Researcher: The target is the thiamine S protein from Desulfovibrionaceae: MSQSVAVTVRALATLARHAPPDGRLVLPAGATAGDAAALLGLDWAAIGTVLVDGRPADQNTRLGPGDTVSFVPPITGG

The starting antibody Fv, numbered sequentially along each chain, is: VH: EVHLQQSGPELVKPGASVKMSCKTSGYTSDFFVIHWMKQSHGKSLEWIGGIMFDFGVATYNQKFKVRATLTVGRSSSTAYMDLRSLTSEDSAVYYCVRTEFDGETYDAVWGAGTTVTVSS VL: DIVLTQSPGSLTVSLGQRATISCRASESLYDDGLNNLHWYQQKPGQSPKLLIYRASNLSFGIPARFNGSGSGTDFALTINPVEADDVATYFCQQQRSTPFTFGGGTKLEIK

Computed backbone of the complex, before any changes:
């Protein structure tokens, strides 16, 4: 545990129950949006769109300190 | 309080296109969807599609996908629907609907509708 | 496409009586802890208004005499007691899968 990164997580609409209570998640350095989803109990198949700092992302997108990760459901969850 | 203001009635000829607007005002949410619904006179409703307003991501009913385009103008807080190649079967009232779910409470606010009349 | 079948197509009741409107879905609307069916009221010349969301939840400002029930494929809207202001057409709508679809409507009248 030599390094970690802290990110802000938004999980919207039907995904909201998976968001951390304070919106903050600490991850190992090099962690991806997929790793963040897994730690929060989000099934990647249930996510419609992922944004990192407002830009489209995927499960392999690496996260940096202070990033905001938004998990957006499919339209059926909105 | 959320309010939707839809553009005025359209009278057009077969083969024309119309572009309708739906301006949202009132409370601003982090996440909401603008849906477009068609209601022919005396009939039920059809979902045309929906657009996630802040992301510009649209999902369409395949029945309408070839002829309909949903867009947003975020700076003007306005959603648009461009409906092309109109026939008499497209004569209807078209509603925009703002929906929002925060994980617990769901809300749906409807505009007053835009009447489109397609006449030969 | 998920087909929603409402019954009856029209309903006439006396003031103060119970009205029950059925909505049956061609496949289950249950997903991830939610029954994805909504009920709308539409008065003549007006836009639809949300009454009940996700099968049984009363929308803000809607009187408690409106009640939604059911799960999976079978849902009901009950109005008890019926008041004069309830003259309208009622629609169910599913949000389980795209395209979202509506029932054919039930017209409620007071005799």
């Amino acid at each position: 545990m030599s390094q970690s990164v802290a990110v802000t997580v938004r999980a919207l609409a039907t995904l909201a129950r998976h968001a951390p209570p304070d919106g903050r998640l600490v991850l190992p350095a090099g962690a991806t949006a997929g790793d963040a989803a897994a730690l929060l109990g989000l099934d990647w198949a249930a996510i419609g769109t992922v944004l990192v700092d407002g830009r489209p992302a995927d499960q392999n997108t690496r996260l940096g300190p202070g990033d905001t990760v938004s998990f957006v459901p499919p339209i059926t969850g909105g | 309080e959320v309010h939707l203001q839809q553009s005025g009635p359209e009278l057009v000829k077969p083969g024309a296109s119309v572009k309708m607007s739906c301006k949202t005002s009132g409370y601003t949410s982090d996440f909401f969807v603008i849906h477009w619904m068609k209601q022919s006179h005396g009939k039920s409703l059809e979902w045309i599609g929906g657009i996630m307003f802040d992301f510009g991501v649209a999902t369409y009913n395949q029945k309408f996908k070839v002829r309909a385009t949903l867009t947003v103008g975020r700076s003007s807080s306005t959603a648009y629907m461009d409906l092309r190649s109109l026939t008499s079967e497209d004569s209807a009232v078209y509603y925009c609907v703002r929906t929002e779910f925060d994980g617990e409470t769901y809300d749906a606010v409807w505009g007053a509708g835009t009447t489109v009349t397609v006449s030969s | 496409d998920i087909v929603l079948t409402q019954s009856p197509g029209s309903l006439t009741v006396s003031l103060g009586q119970r009205a029950t409107i059925s909505c049956r879905a061609s496949e289950s609307l249950y997903d991830d802890g939610l029954n994805n069916l909504h009920w709308y009221q539409q008065k003549p010349g007006q836009s639809p208004k949300l009454l009940i969301y996700r099968a049984s939840n009363l929308s803000f400002g809607i009187p408690a005499r409106f009640n939604g029930s059911g799960s999976g494929t079978d849902f009901a809207l009950t109005i008890n007691p019926v008041e004069a202001d309830d003259v309208a057409t009622y629609f169910c709508q599913q949000q389980r899968s795209t395209p979202f679809t509506f029932g054919g409507g039930t017209k409620l009248e007071i005799k």

Modeller: Every structure and every effect on binding here is a computed prediction, not a measurement.

Researcher: Does the first round, heavy D54E with light D32Y, improve binding to the target?

Modeller: Yes, predicted binding improves, and this becomes the current lead. Heavy D54 had no stable partner, but the longer glutamate reaches target R10, taking over a salt bridge from heavy D30. Light Y32 gives up the aspartate's bridge to target R17, rests against target T14, T76 and G77, and hydrogen-bonds to T76. Heavy F31 loses target G78. Either edit could account for the gain.

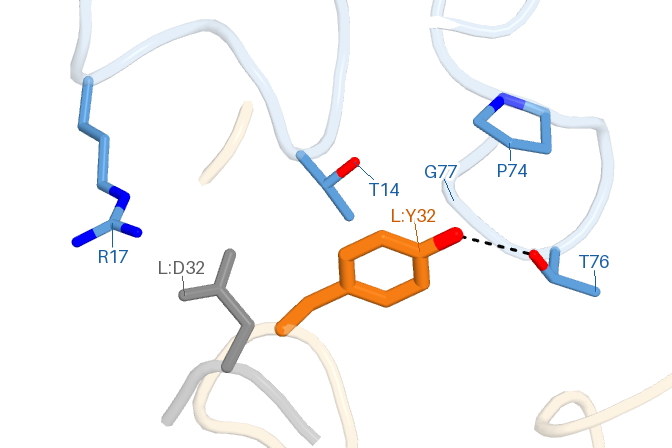
Light D32Y near target T14, R17, T76 and G77, with the old side chain gray, the new one orange and target residues blue. Here and below, any dashes link polar atoms that lie close in one sampled model; only those that persist from model to model count as bonds in the text.

Researcher: Say whether heavy A58T with light S97G raises binding.

Modeller: It does in the prediction, so both edits join the current lead. Heavy 58, in CDR-H2, has no lasting target contact before or after, and light 97, in CDR-L3, only grazes target T76 either way. The contacts don't explain this gain.

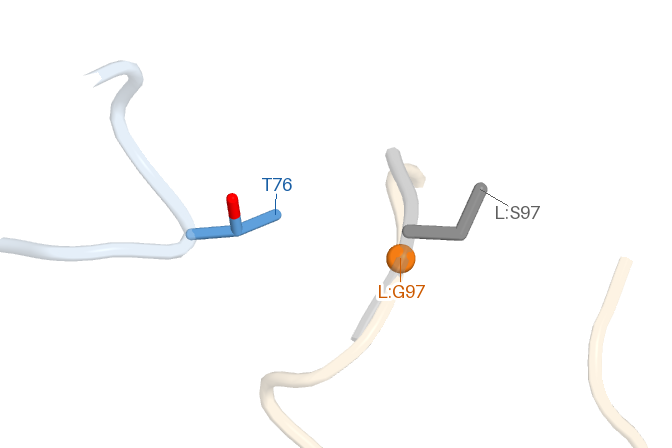
Light S97G beside target T76.

Researcher: Does heavy F31Y with heavy G103E push affinity up or down?

Modeller: Down, by a large predicted margin. In CDR-H1, heavy Y31 keeps the phenylalanine's contacts with target L12, A13 and V72. In CDR-H3, where glycine hardly met the target, heavy E103 reaches target T14 and forms a salt bridge with R17. However, light Y32 loses target T14 and its hydrogen bond to T76, which may outweigh the new charge pair.

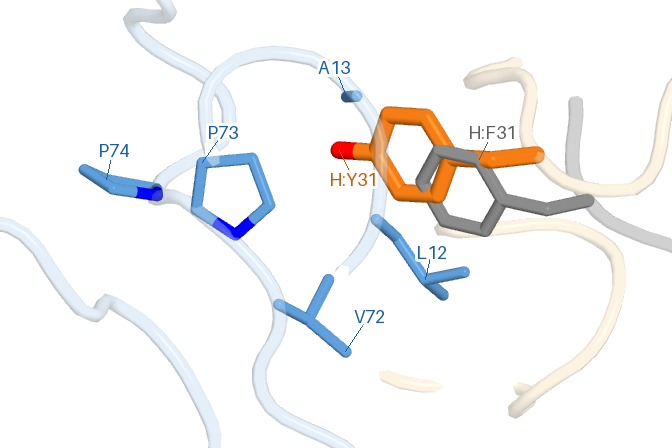
Heavy F31Y among target L12, A13 and V72.

Researcher: Would heavy F31Y with light T98D hurt the binder's grip?

Modeller: Yes, it is expected to weaken binding greatly. Heavy Y31 trades target A13 and V72 for R10, while light D98 presses on target T76, which the threonine only brushed. Heavy H35 loses target I75, and heavy F55 loses target V72. A loosened hydrophobic patch is a plausible cause.

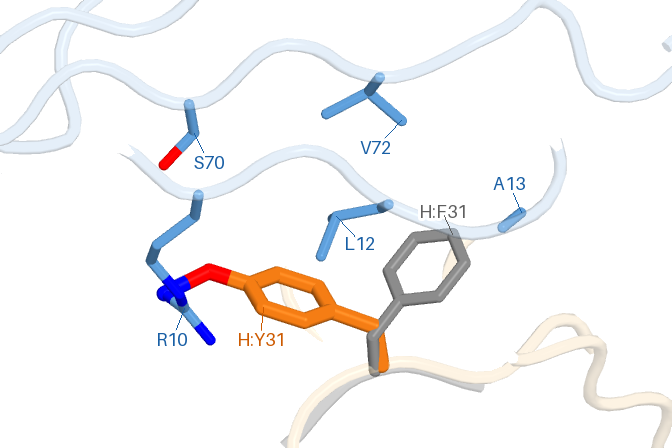
Heavy F31Y with target R10, L12, A13 and V72.

Researcher: Does heavy F31Y with heavy M52I improve binding?

Modeller: No, it makes predicted binding worse. Heavy M52, in CDR-H2, lies against target V72 and I75, whereas isoleucine only skims V72 and P73. Heavy Y31 exchanges target V72 for G78, and light Y32 leaves target T14 and T76 for D43 and A46. Both edited residues ease off target V72, which may be the cost.

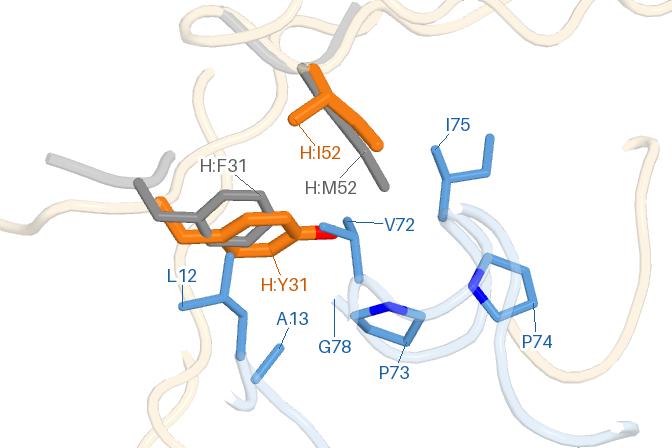
Heavy F31Y and M52I around target L12, V72, I75 and G78.

Researcher: Say whether heavy F101E with heavy G103A raises binding.

Modeller: It doesn't; it lowers predicted binding sharply. Heavy F101, in CDR-H3, covers target A13 and T14, and heavy G103 sits at the edge of target A13 and A16. The variant cannot be placed reliably, so its contacts are unknown. Putting a charge where a ring packed could be costly, though the alanine may contribute.

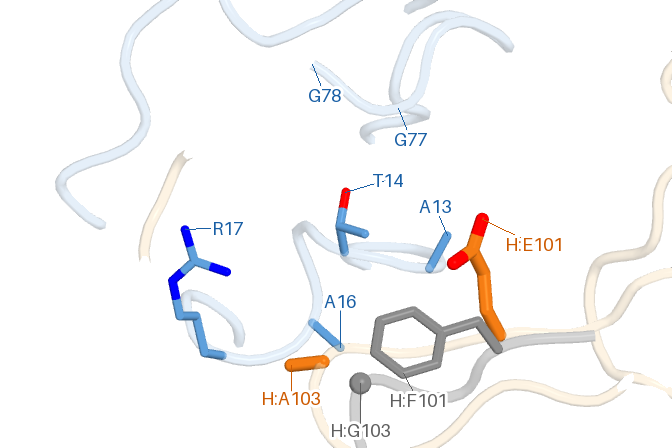
Heavy F101E and G103A near target A13, T14 and A16.

Researcher: I'd welcome your opinion on whether heavy M52I with light T98D moves affinity up or down.

Modeller: Far down, as modelled. Heavy I52 keeps target I75 but loses V72, and light D98 again presses on target T76 while light Y32 lets go of it. Branched isoleucine may fit less well than flexible methionine, and aspartate may be poorly suited to a spot with no opposing charge.

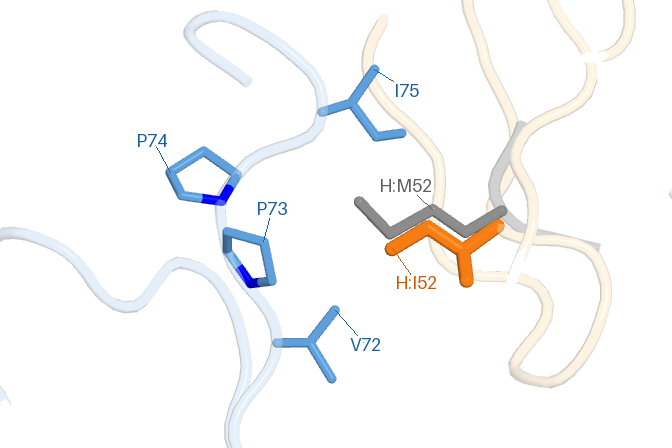
Heavy M52I beside target V72, P73, P74 and I75.

Researcher: Would heavy V57I hurt the grip on the target?

Modeller: No, it is predicted to improve it, and the edit enters the current lead. In CDR-H2, valine scarcely reached target T49, while isoleucine settles against it. This edit stands alone, so it earns the credit, probably because its extra carbon fills a small gap.

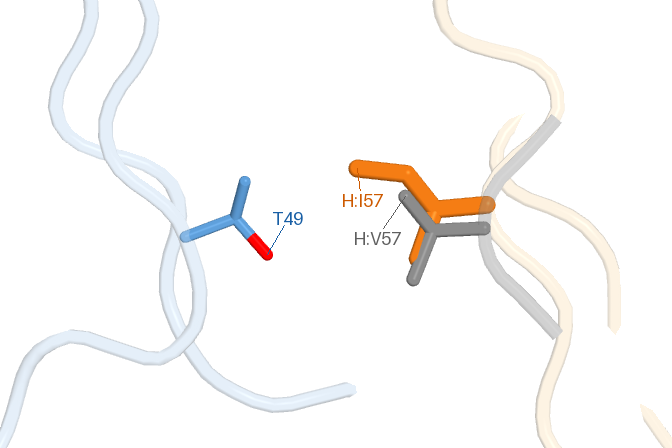
Heavy V57I next to target T49.

Researcher: Does heavy F101A with light Y32Q improve binding?

Modeller: No, computed binding is much worse. Heavy A101 only grazes target A13 and T14, which the ring covered. In CDR-L1, light Q32 loses the tyrosine's hold on target T14, T76 and G77 and merely brushes A46. Removing both rings probably leaves the surface around target T14 poorly packed.

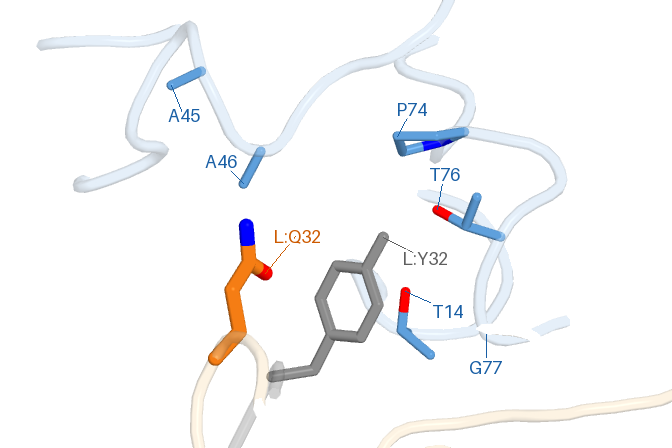
Light Y32Q with target T14, A46, T76 and G77.

Researcher: Say whether heavy E54D with heavy T59L raises binding.

Modeller: It doesn't; predicted binding falls steeply. In the current lead, heavy E54 pairs with target R10 and heavy T59 lies against target I75. The variant has no trustworthy bound structure. Since the starting design accommodated heavy D54, crowding by leucine is a reasonable suspicion, but this round doesn't isolate it.

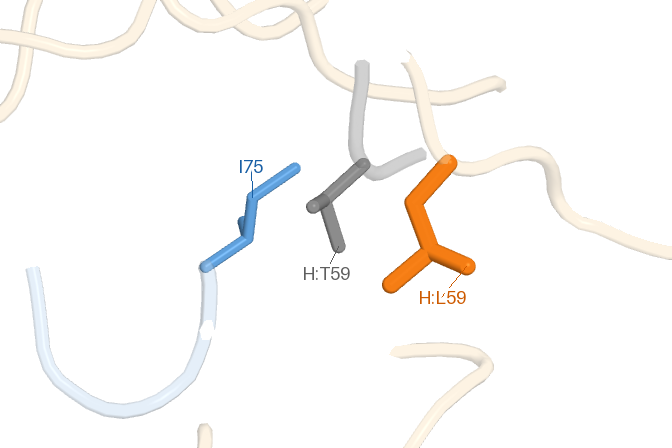
Heavy T59L beside target I75.

Researcher: Which way does heavy F31Y with heavy G103L push affinity?

Modeller: Strongly down, in the prediction. Heavy Y31 swaps target V72 for A13, and heavy L103 leans on target T14 and R17. As with glutamate at heavy 103, light Y32 loses target T14 and its hydrogen bond to T76. The added bulk may compete with that tyrosine, though heavy F31Y accompanies both cases.

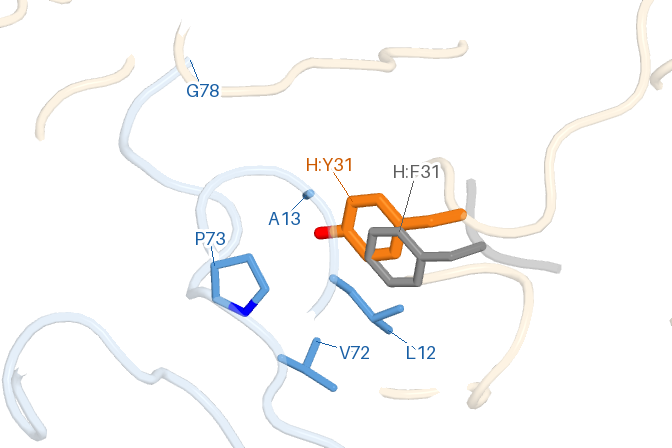
Heavy F31Y near target L12, A13 and V72.

Researcher: Would light Y32Q with light Q95H hurt the binder's grip?

Modeller: Yes, modelled binding weakens. Light Q95, in CDR-L3, hydrogen-bonds to the backbone of target T76 and G78, whereas histidine makes only glancing contact with T76. Light Q32 again loses the tyrosine's contacts. Together, the edits seem to release the target's C-terminal tail.

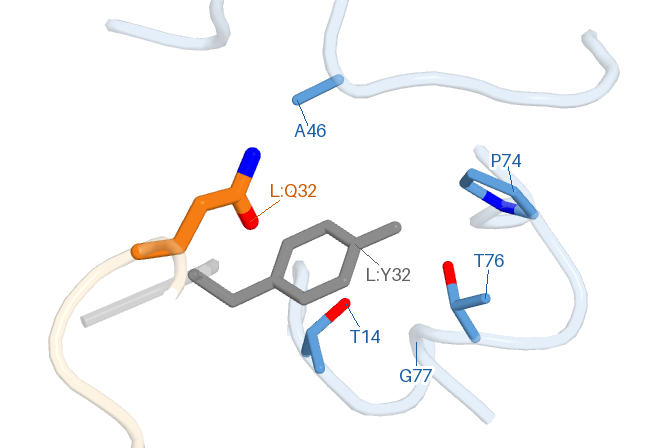
Light Y32Q among target T14, A46, T76 and G77.

Researcher: Does heavy F31E with heavy G103H improve binding?

Modeller: No, it is predicted to be far worse. Heavy E31 gains a salt bridge to target R10 and keeps L12, but loses V72. Heavy H103 hydrogen-bonds to target R17, while light Y32 comes off target T76 and G77. The new polar contacts apparently cannot repay the lost packing.

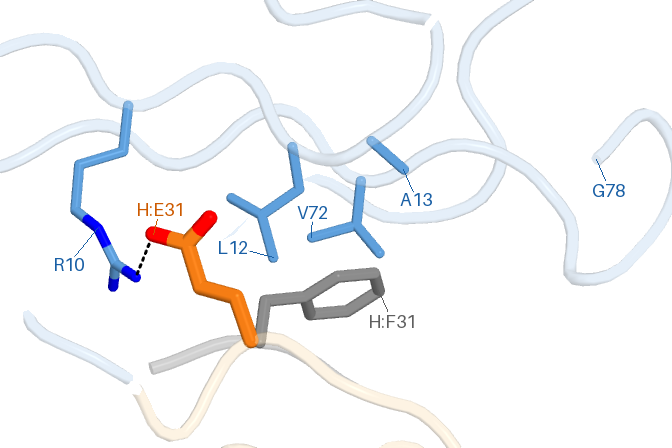
Heavy F31E with target R10, L12 and V72.

Researcher: Say whether heavy F31Y with light R54K raises binding.

Modeller: It doesn't; it lowers computed binding greatly. Light R54, in CDR-L2, skimmed target T14 and G78, and lysine finds no consistent partner. Heavy Y31 leaves target V72 for A13 and G78, and heavy F101 loses target A13. Light Y32 loses target T14, as in every heavy F31Y variant. The added hydroxyl may disturb the fit, but that edit never appears alone.

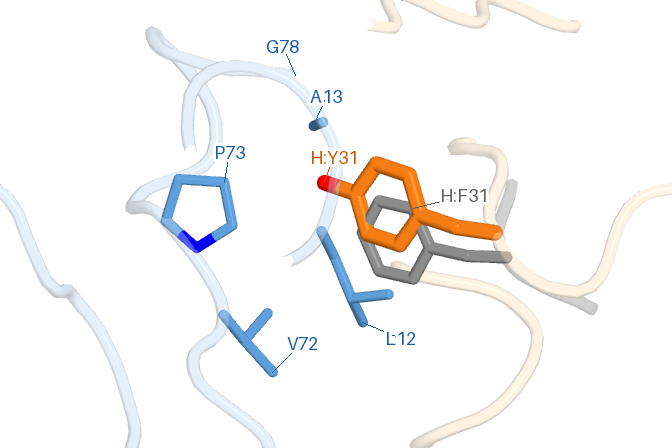
Heavy F31Y beside target L12, A13, V72 and G78.

Researcher: What is your view of heavy E54Y with light Y32H: affinity up or down?

Modeller: Down, by prediction. Uncharged heavy Y54 cannot keep the salt bridge to target R10 and finds no replacement. Light H32 rests on target A46 instead of T14, T76 and G77. Either loss could explain the decline.

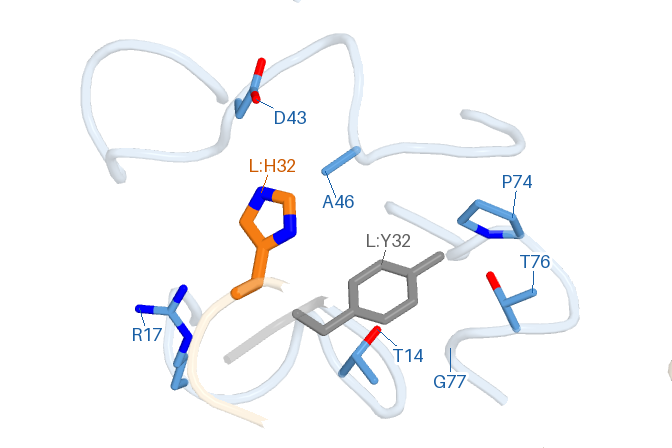
Light Y32H near target T14, A46, T76 and G77.

Researcher: Would light Y32M with light T98S loosen the grip?

Modeller: Yes, severely, according to the prediction, and the bound arrangement is too uncertain to read. Methionine lacks the ring and hydroxyl that light Y32 uses against target T14, T76 and G77. Light T98 only brushed target I75 and T76, so the tyrosine seems the greater loss, though serine could alter its loop.

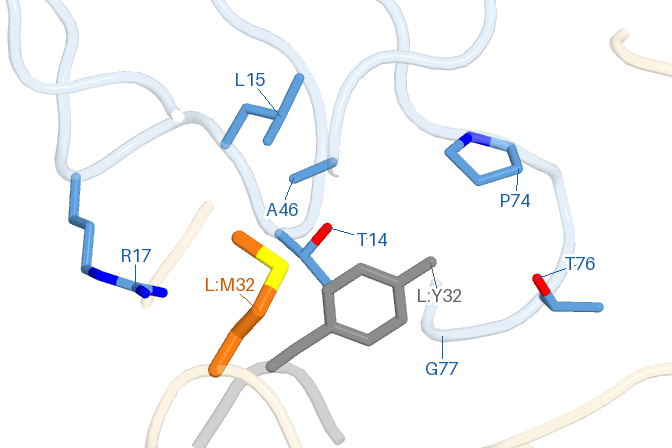
Light Y32M with target T14, T76 and G77.

Researcher: Does light R96Y with light F100H improve binding?

Modeller: No, expected binding is much worse, with no dependable placement on the target. In the current lead, light R96 hardly meets target T76, while light F100 sits against target I75 and T76. A smaller, more polar histidine may suit that isoleucine poorly, but the two CDR-L3 edits cannot be separated.

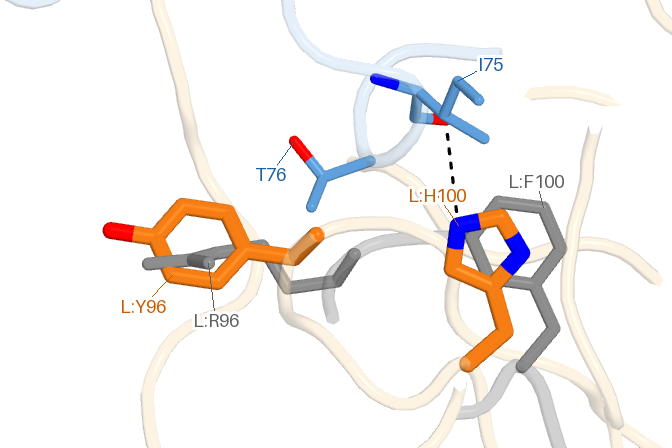
Light F100H and R96Y beside target I75 and T76.

Researcher: Which design is best overall?

Modeller: The one carrying heavy D54E, V57I and A58T with light D32Y and S97G. It is predicted to bind far better than the start, with a confidently modelled interface.

Its sequence is: VH: EVHLQQSGPELVKPGASVKMSCKTSGYTSDFFVIHWMKQSHGKSLEWIGGIMFEFGITTYNQKFKVRATLTVGRSSSTAYMDLRSLTSEDSAVYYCVRTEFDGETYDAVWGAGTTVTVSS VL: DIVLTQSPGSLTVSLGQRATISCRASESLYDYGLNNLHWYQQKPGQSPKLLIYRASNLSFGIPARFNGSGSGTDFALTINPVEADDVATYFCQQQRGTPFTFGGGTKLEIK

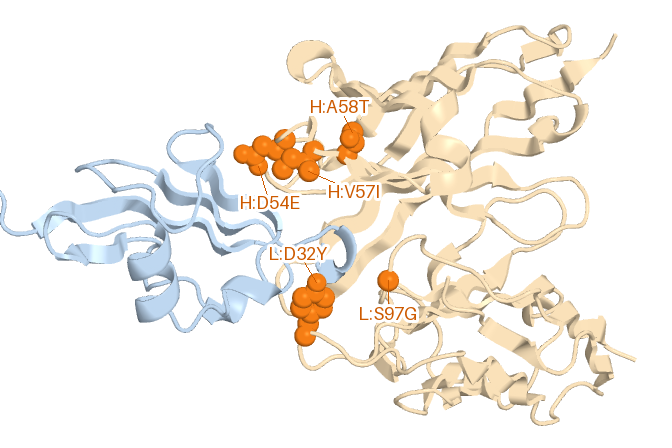
The whole final complex, with the target pale blue, the binder pale orange and side chains that differ from the start as orange spheres.

Researcher: What does this target want from a binder?

Modeller: The predictions favor hydrophobic cover for target L12, V72 and I75. Heavy F31 and F55 put rings on target L12 and V72, and flexible heavy M52 spans target V72 and I75. Heavy V33, H35 and T59 and light F100 also surround that isoleucine, while heavy F101 covers target A13 and T14.

At the target's tail, they favor a ring that can hydrogen-bond, light Y32, and an amide that reaches the backbone, light Q95. Elsewhere they favor glutamate at heavy 54 for target R10 and isoleucine at heavy 57 for target T49.

They argue against replacing the aromatic residues at heavy 31, heavy 101, light 32 and light 100, even with other rings. Designs with anything larger than glycine at heavy 103, isoleucine at heavy 52, leucine at heavy 59 or aspartate at light 98 also fare poorly. These warnings all come from paired edits, so individual blame is uncertain, but they suggest preserving the existing packing before adding new salt bridges.